The site on this SnoaL-like protein from Panacagrimonas perspica is built mostly of β-strands, with aromatic and aliphatic side chains lying among acidic and basic ones. The chemical problem is to cover the oily surface without stripping water from charged groups and leaving them unpartnered.

Target sequence: MSVNTNADRIARDFFAAFRSGDVRSMTSLCDERATIRHVAGDFPRTQRFERSEGHVVSIGRTLWTEMLTSFETLEHRVLWVESDADGNCACSVEMKGVQTRPYAGIPSRGGRMDLPVLYLFKHNDAGKISEIAAYWDGREMRRQLAAVA

The starting design, an 83-residue helical minibinder: MEEEIAEILLSQLKFAKEIRGDLKDDGIDVTDDFDDELDKIAREVVKVVDDYDNGKKSDEDVKRELRELQKKLFRLILRLFKR

All structures and binding effects here are model predictions, not experimental findings. Mutations are always in the binder, and the residues they contact are the target's. Each variant is made from the running best, initially the starting design, and compared with it.

## Variant 1: positions 18, 22, 74 and 80

The mutations are E18F, D22E, F74L and L80I. In binder helix 1, E18 rests on target Y135, and D22 hydrogen-bonds to it while pairing with R37 and R48. In helix 3, F74 spans W80, E82, A90, C91, S92 and L118; binder L80 has no lasting partner.

The variant scores far below the starting design. F18 and I80 find no stable contact, E22 only grazes target F49, and L74 no longer reaches C91, S92 or L118. Both helices give up contacts, so no single mutation can be blamed.

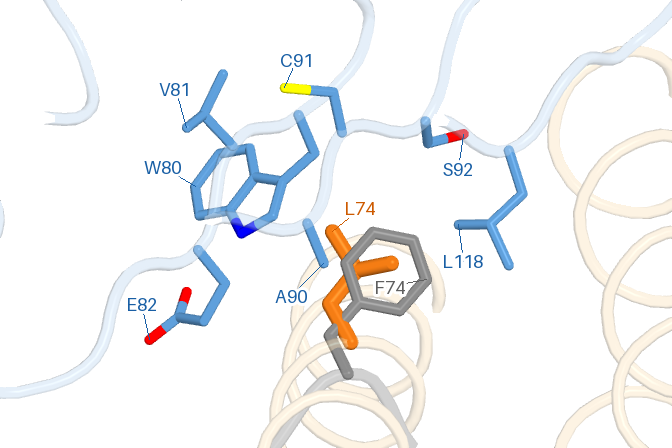
F74L, with the old side chain gray, the new one orange and target residues, including W80, A90 and L118, blue. The close-ups each come from a single predicted structure, whose polar contacts are dashed; only those that persist from model to model count as bonds in the text.

## Variant 2: positions 12, 19, 74 and 75

Here Q12R, I19L, F74Y and R75E come together. Q12 hydrogen-bonds to target S92, I19 lies against L120 and Y135, F74 covers the patch between W80 and L118, and R75 forms a salt bridge with E82.

By the model, this combination is much less likely to bind. R12 and Y74 both hydrogen-bond to S92, and L19 trades L120 for L118, but E75 puts an acid beside target E82. That repulsion plausibly contributes, as may a repositioning of the binder in which its D22 loses the R37 salt bridge.

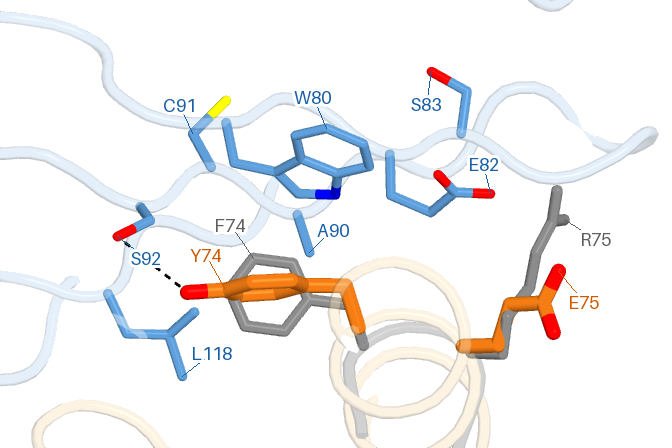
F74Y and R75E near target W80, E82, S92 and L118.

## Variant 3: positions 1, 4, 19 and 22

The mutations are M1S, E4K, I19V and D22E. M1 and E4 have no lasting target partners; I19 touches L120 and Y135, and D22 engages R37, R48 and Y135.

The variant scores above the starting design and becomes the running best, carrying all four mutations forward. S1 stays free, while K4 forms salt bridges with target E94 and D114. V19 keeps its predecessor's partners, and E22 pairs with R37 and R51 while still bonding to Y135. Better charge pairing is a likely reason, though no mutation is isolated.

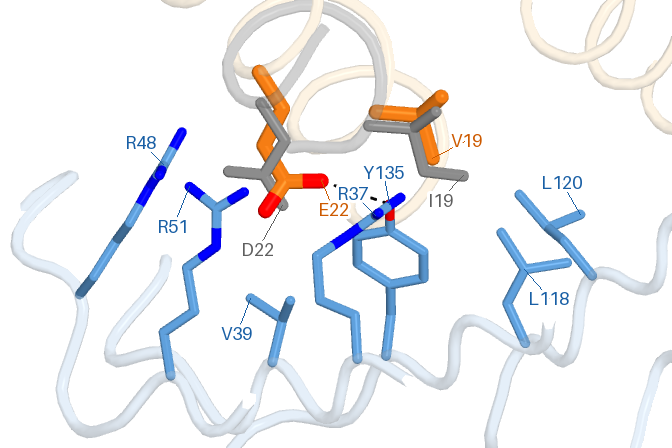
D22E and I19V near target R37, R48, R51, L120 and Y135.

## Variant 4: positions 11, 15, 74 and 77

This variant combines S11A, F15M, F74L and I77L. S11 touches target P116, and F15 nestles among F43, P116 to L118, and Y135 to D137. F74 covers the W80 patch, and I77 meets L118 and L120.

It falls far below the running best. A11 only brushes P116, M15 retains just P116, L118 and W136, L74 again falls short of L118, and L77 loses L120. Thinner hydrophobic packing across both helices is the probable cost.

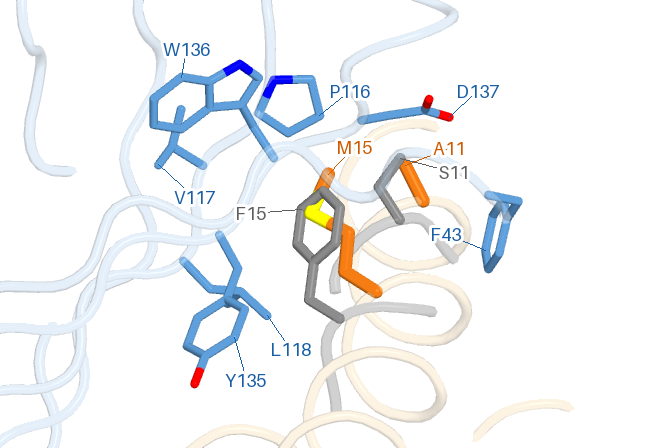
F15M and S11A near target F43, P116, L118 and Y135.

## Variant 5: positions 15, 18, 77 and 81

The mutations are F15K, E18D, I77F and F81E. F15 fills the space between target L118 and Y135, and E18 touches V39, F43 and Y135. I77 and F81 both lie against L120, with F81 also reaching F121, K122 and E131.

The model rates binding as far less likely. The binder settles differently, with K15 hydrogen-bonding to the V39 and W136 backbone, F77 adding Y135, and E81 pairing with R37. D18 pairs with R139 but sits near acidic D137. The new polar contacts probably cannot repay the loss of aromatic packing.

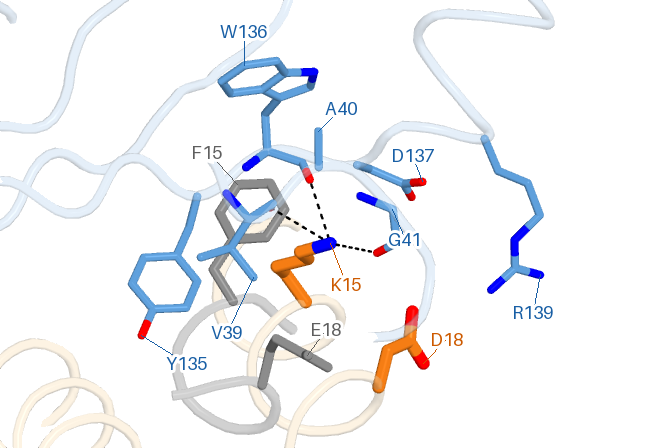
F15K and E18D near target V39, W136, D137 and R139.

## Variant 6: position 15

F15M is made alone, replacing the ring that contacts target F43, P116 to L118, and Y135 to D137.

The result scores far below the running best. M15 reaches nearly the same partners, missing only D137, but binder I8, S11 and Q12 lose contacts with L79, P116 and the V117 backbone, respectively. A flat, rigid ring may seat helix 1 in a way that a flexible chain cannot.

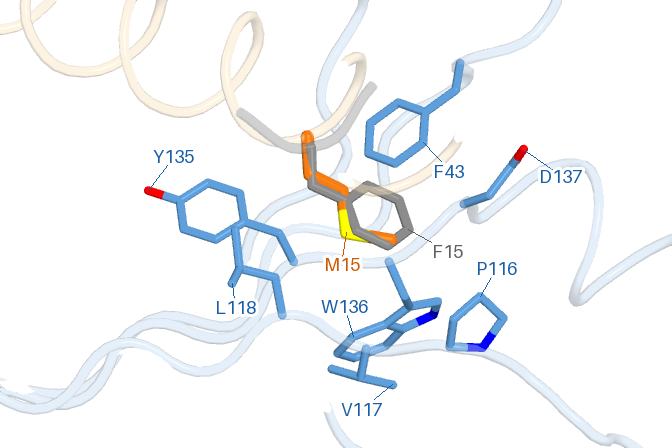
F15M among target F43, P116, L118, Y135 and W136.

## Variant 7: positions 4, 15, 67 and 81

Now the mutations are K4H, F15W, R67E and F81I. K4 pairs with target E94 and D114, F15 reaches from P116 to Y135, R67 grazes W80, and F81 lies along L120 to K122.

This variant scores below the running best. H4 loses the salt bridges, and W15 loses P116 and V117. E67 stays marginal, while I81 touches N88 and L120. Lost charge pairing or a poor fit of the larger ring could each be responsible.

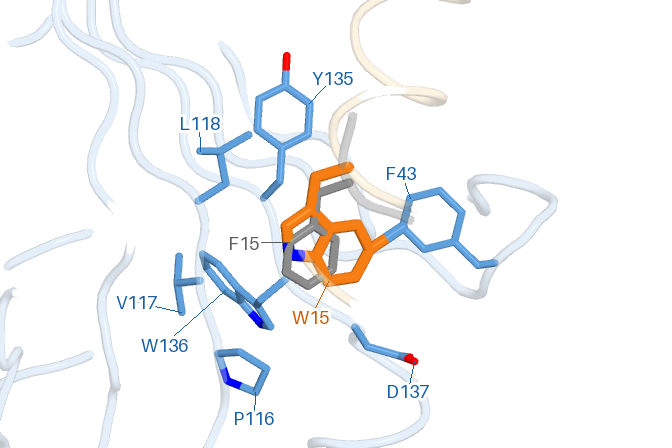
F15W among target F43, P116, L118, Y135 and W136.

## Variant 8: position 14

K14G removes a helix 1 side chain that forms a salt bridge with target D137.

The variant scores about level with the running best and is not carried forward. G14 makes only a glancing contact with F43. The salt bridge seems dispensable, perhaps because water solvates these charges about as well as they stabilize each other.

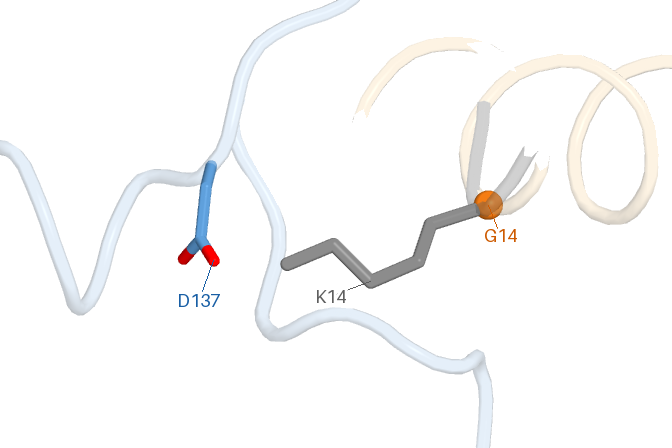
K14G beside target D137.

## Variant 9: position 67

R67W replaces a helix 3 arginine that only skims target W80.

By the model, binding is about as likely as before, so R67 stays. W67 does settle against W80, and other contacts come and go, including the loss of binder I77's contact with L120. Added aromatic contact at this apparently peripheral position brings no net benefit.

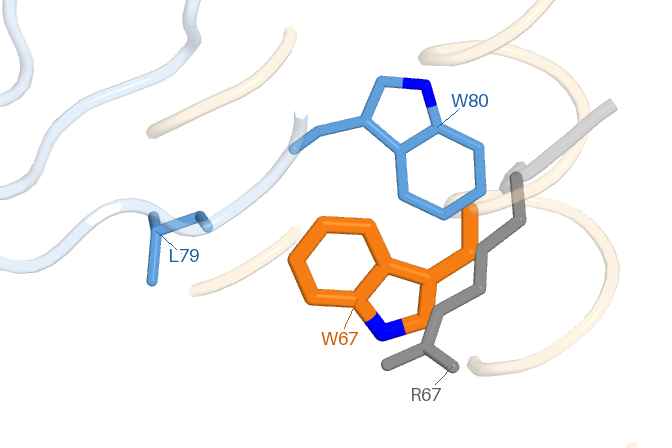
R67W beside target L79 and W80.

## Variant 10: position 22

E22F changes the glutamate that pairs with target R37 and R51 and hydrogen-bonds to Y135.

Its score is far below that of the running best. F22 turns to V39 and F49, and binder S11 and Q12 lose contacts farther along the helix. A phenyl ring can neither balance the arginines nor accept the tyrosine's hydrogen bond as a carboxylate does, which likely explains the drop.

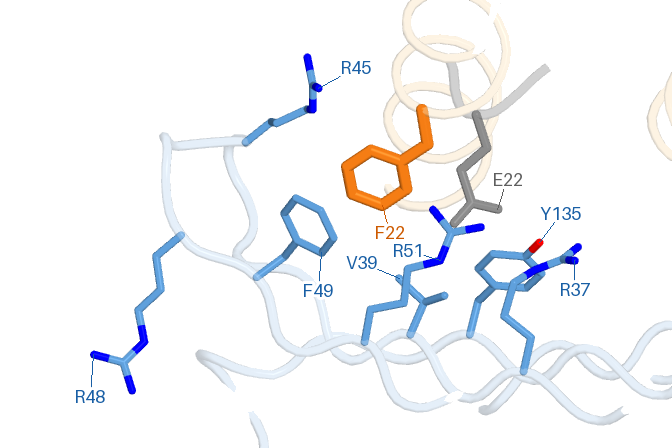
E22F near target R37, V39, F49, R51 and Y135.

## Variant 11: position 19

V19A trims a helix 1 side chain that touches target L120 and Y135.

The model finds this variant more likely to bind, and it becomes the running best, with A19 carried forward. A19 touches only Y135, while binder I8 gains P116 and helix 3 exchanges several contacts. A smaller side chain may let the helices settle more comfortably, although the contacts alone do not explain the gain.

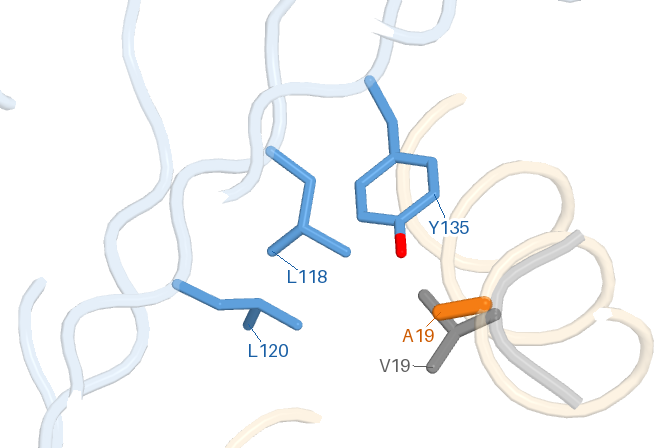
V19A near target L118, L120 and Y135.

## Variant 12: positions 12, 14, 22 and 70

The mutations are Q12W, K14Y, E22Y and Q70W. Q12 hydrogen-bonds to target S92 and the V117 backbone, K14 pairs with D137, E22 engages R37, R51 and Y135, and Q70 touches W80.

Together they score far below the running best. The binder sits differently: W12 lies along P116 to L118 without the hydrogen bonds, Y14 has no lasting partner, Y22 meets F49, and W70 covers W80 and S92. Losing the acid at 22 is a likely contributor, given E22F.

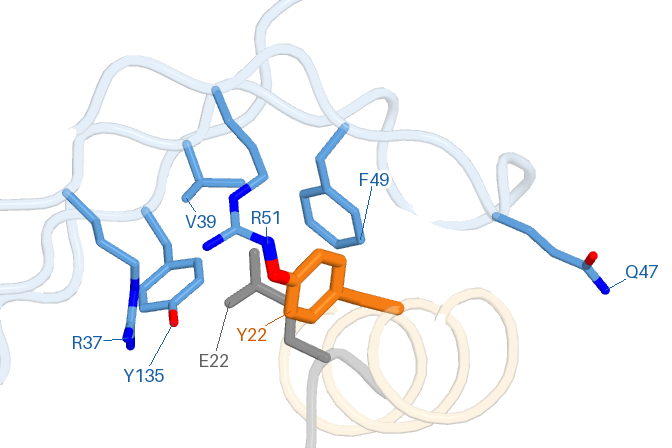
E22Y near target R37, F49, R51 and Y135.

## Variant 13: positions 19, 22, 74 and 83

This variant carries A19V, E22Q, F74M and R83Q. A19 touches target Y135, E22 pairs with R37 and R51, and F74 spans the patch from W80 to L118. Binder R83, at the chain's end, sits near the similarly charged K122.

It is less likely to bind, by the model. V19 regains L120, Q22 stays near R37 without salt bridges, M74 loses W80, and Q83 has no steady partner. Any relief of repulsion at 83 seems outweighed by the other mutations, including the reversal of V19A.

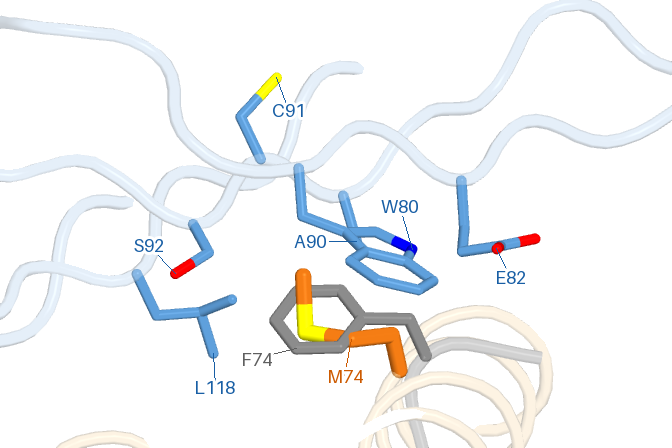
F74M near target W80, E82, A90, S92 and L118.

## Variant 14: positions 12, 74, 78 and 83

The mutations are Q12E, F74W, L78F and R83M. Q12 bonds to target S92 and the V117 backbone, F74 covers the W80 patch, L78 touches E82 to D84 and C89, and R83 lies near K122.

The variant scores below the running best. E12 keeps the S92 bond but loses the backbone one, W74 adds V81, F78 moves toward N88 and A90, and M83 is unengaged. Binder K4 loses D114 and I8 loses L79 and P116, so the larger rings may unsettle helix 1.

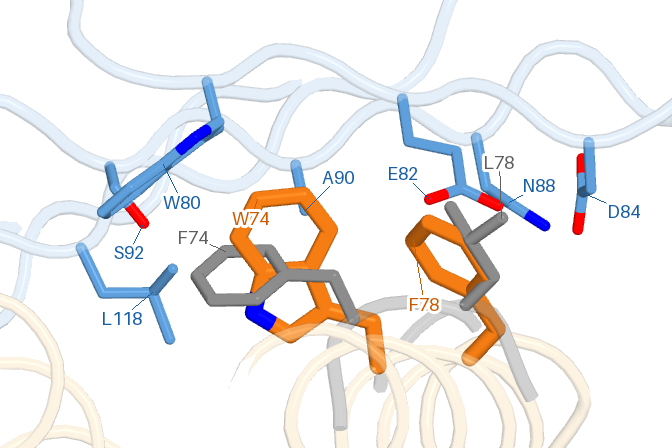
F74W and L78F near target W80, D84, N88, A90 and L118.

## Variant 15: position 15

F15M is made alone in the A19 background, where F15 contacts target P116 to L118 and Y135 to D137.

The score lands far below the running best. M15 again keeps most partners, but loses D137, and binder Q12 loses its V117 backbone bond and its packing against S92 and L118. The same result in both backgrounds suggests that shape matters here beyond hydrophobicity.

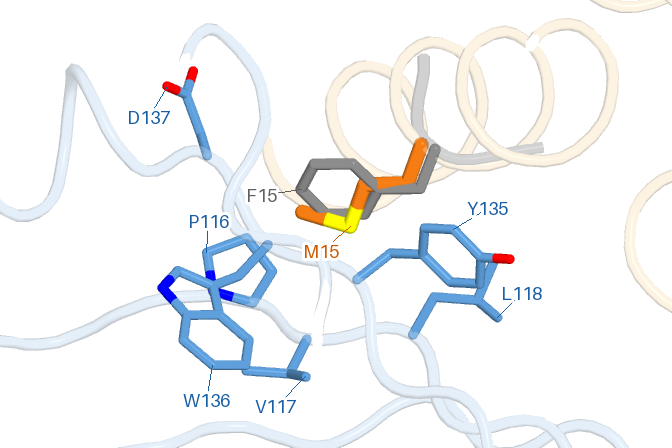
F15M among target P116, V117, L118, Y135 and W136.

## Variant 16: position 18

E18Q neutralizes a helix 1 side chain that rests against target Y135.

The variant scores about the same as the running best, which keeps E18. Q18 makes the same contact, suggesting that charge matters little to it.

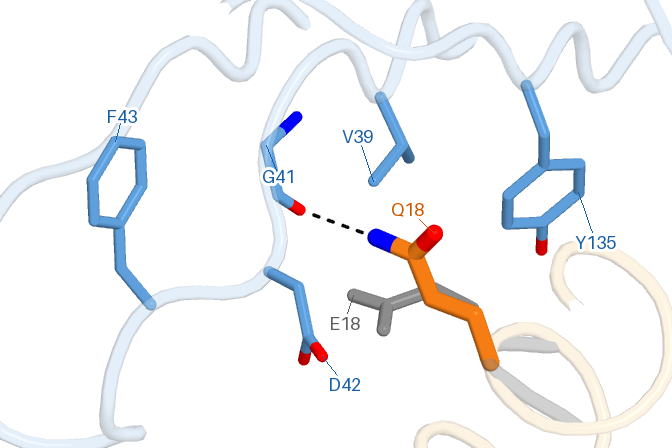
E18Q near target V39, F43 and Y135.

## What the target wants

The best design overall is variant 11, carrying M1S, E4K, I19A and D22E. It scores far above the starting design, with a confidently predicted interface.

Final sequence: SEEKIAEILLSQLKFAKEARGELKDDGIDVTDDFDDELDKIAREVVKVVDDYDNGKKSDEDVKRELRELQKKLFRLILRLFKR

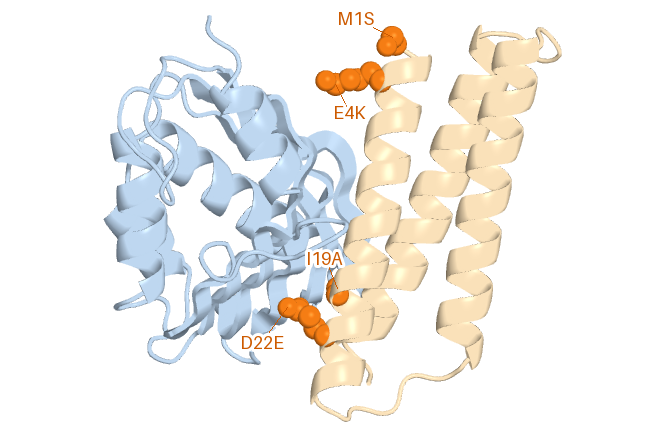
The final complex, with the target pale blue, the binder pale orange and side chains that differ from the start as orange spheres.

On binder helix 1, the predictions most clearly favor phenylalanine at 15, among target P116, L118, Y135 and W136, and an acid at 22, facing R37, R51 and Y135. Between them, position 19 does better with alanine than valine. Lysine at 4, opposite E94 and D114, and hydrogen-bonding glutamine at 12 also appear useful, though neither is tested alone.

On helix 3, the predictions favor keeping F74 over target W80, A90 and L118, flanked by hydrophobic I77, L78 and F81, with R75 opposite E82. This evidence is weaker, since these positions change only in combination. Binder positions 14, 18 and 67 tolerate the single mutations tried.

The predictions argue against methionine at 15, an aromatic ring at 22 and, more tentatively, an acid facing target E82. They reward side chains whose shape and charge suit their surroundings more than they reward added bulk.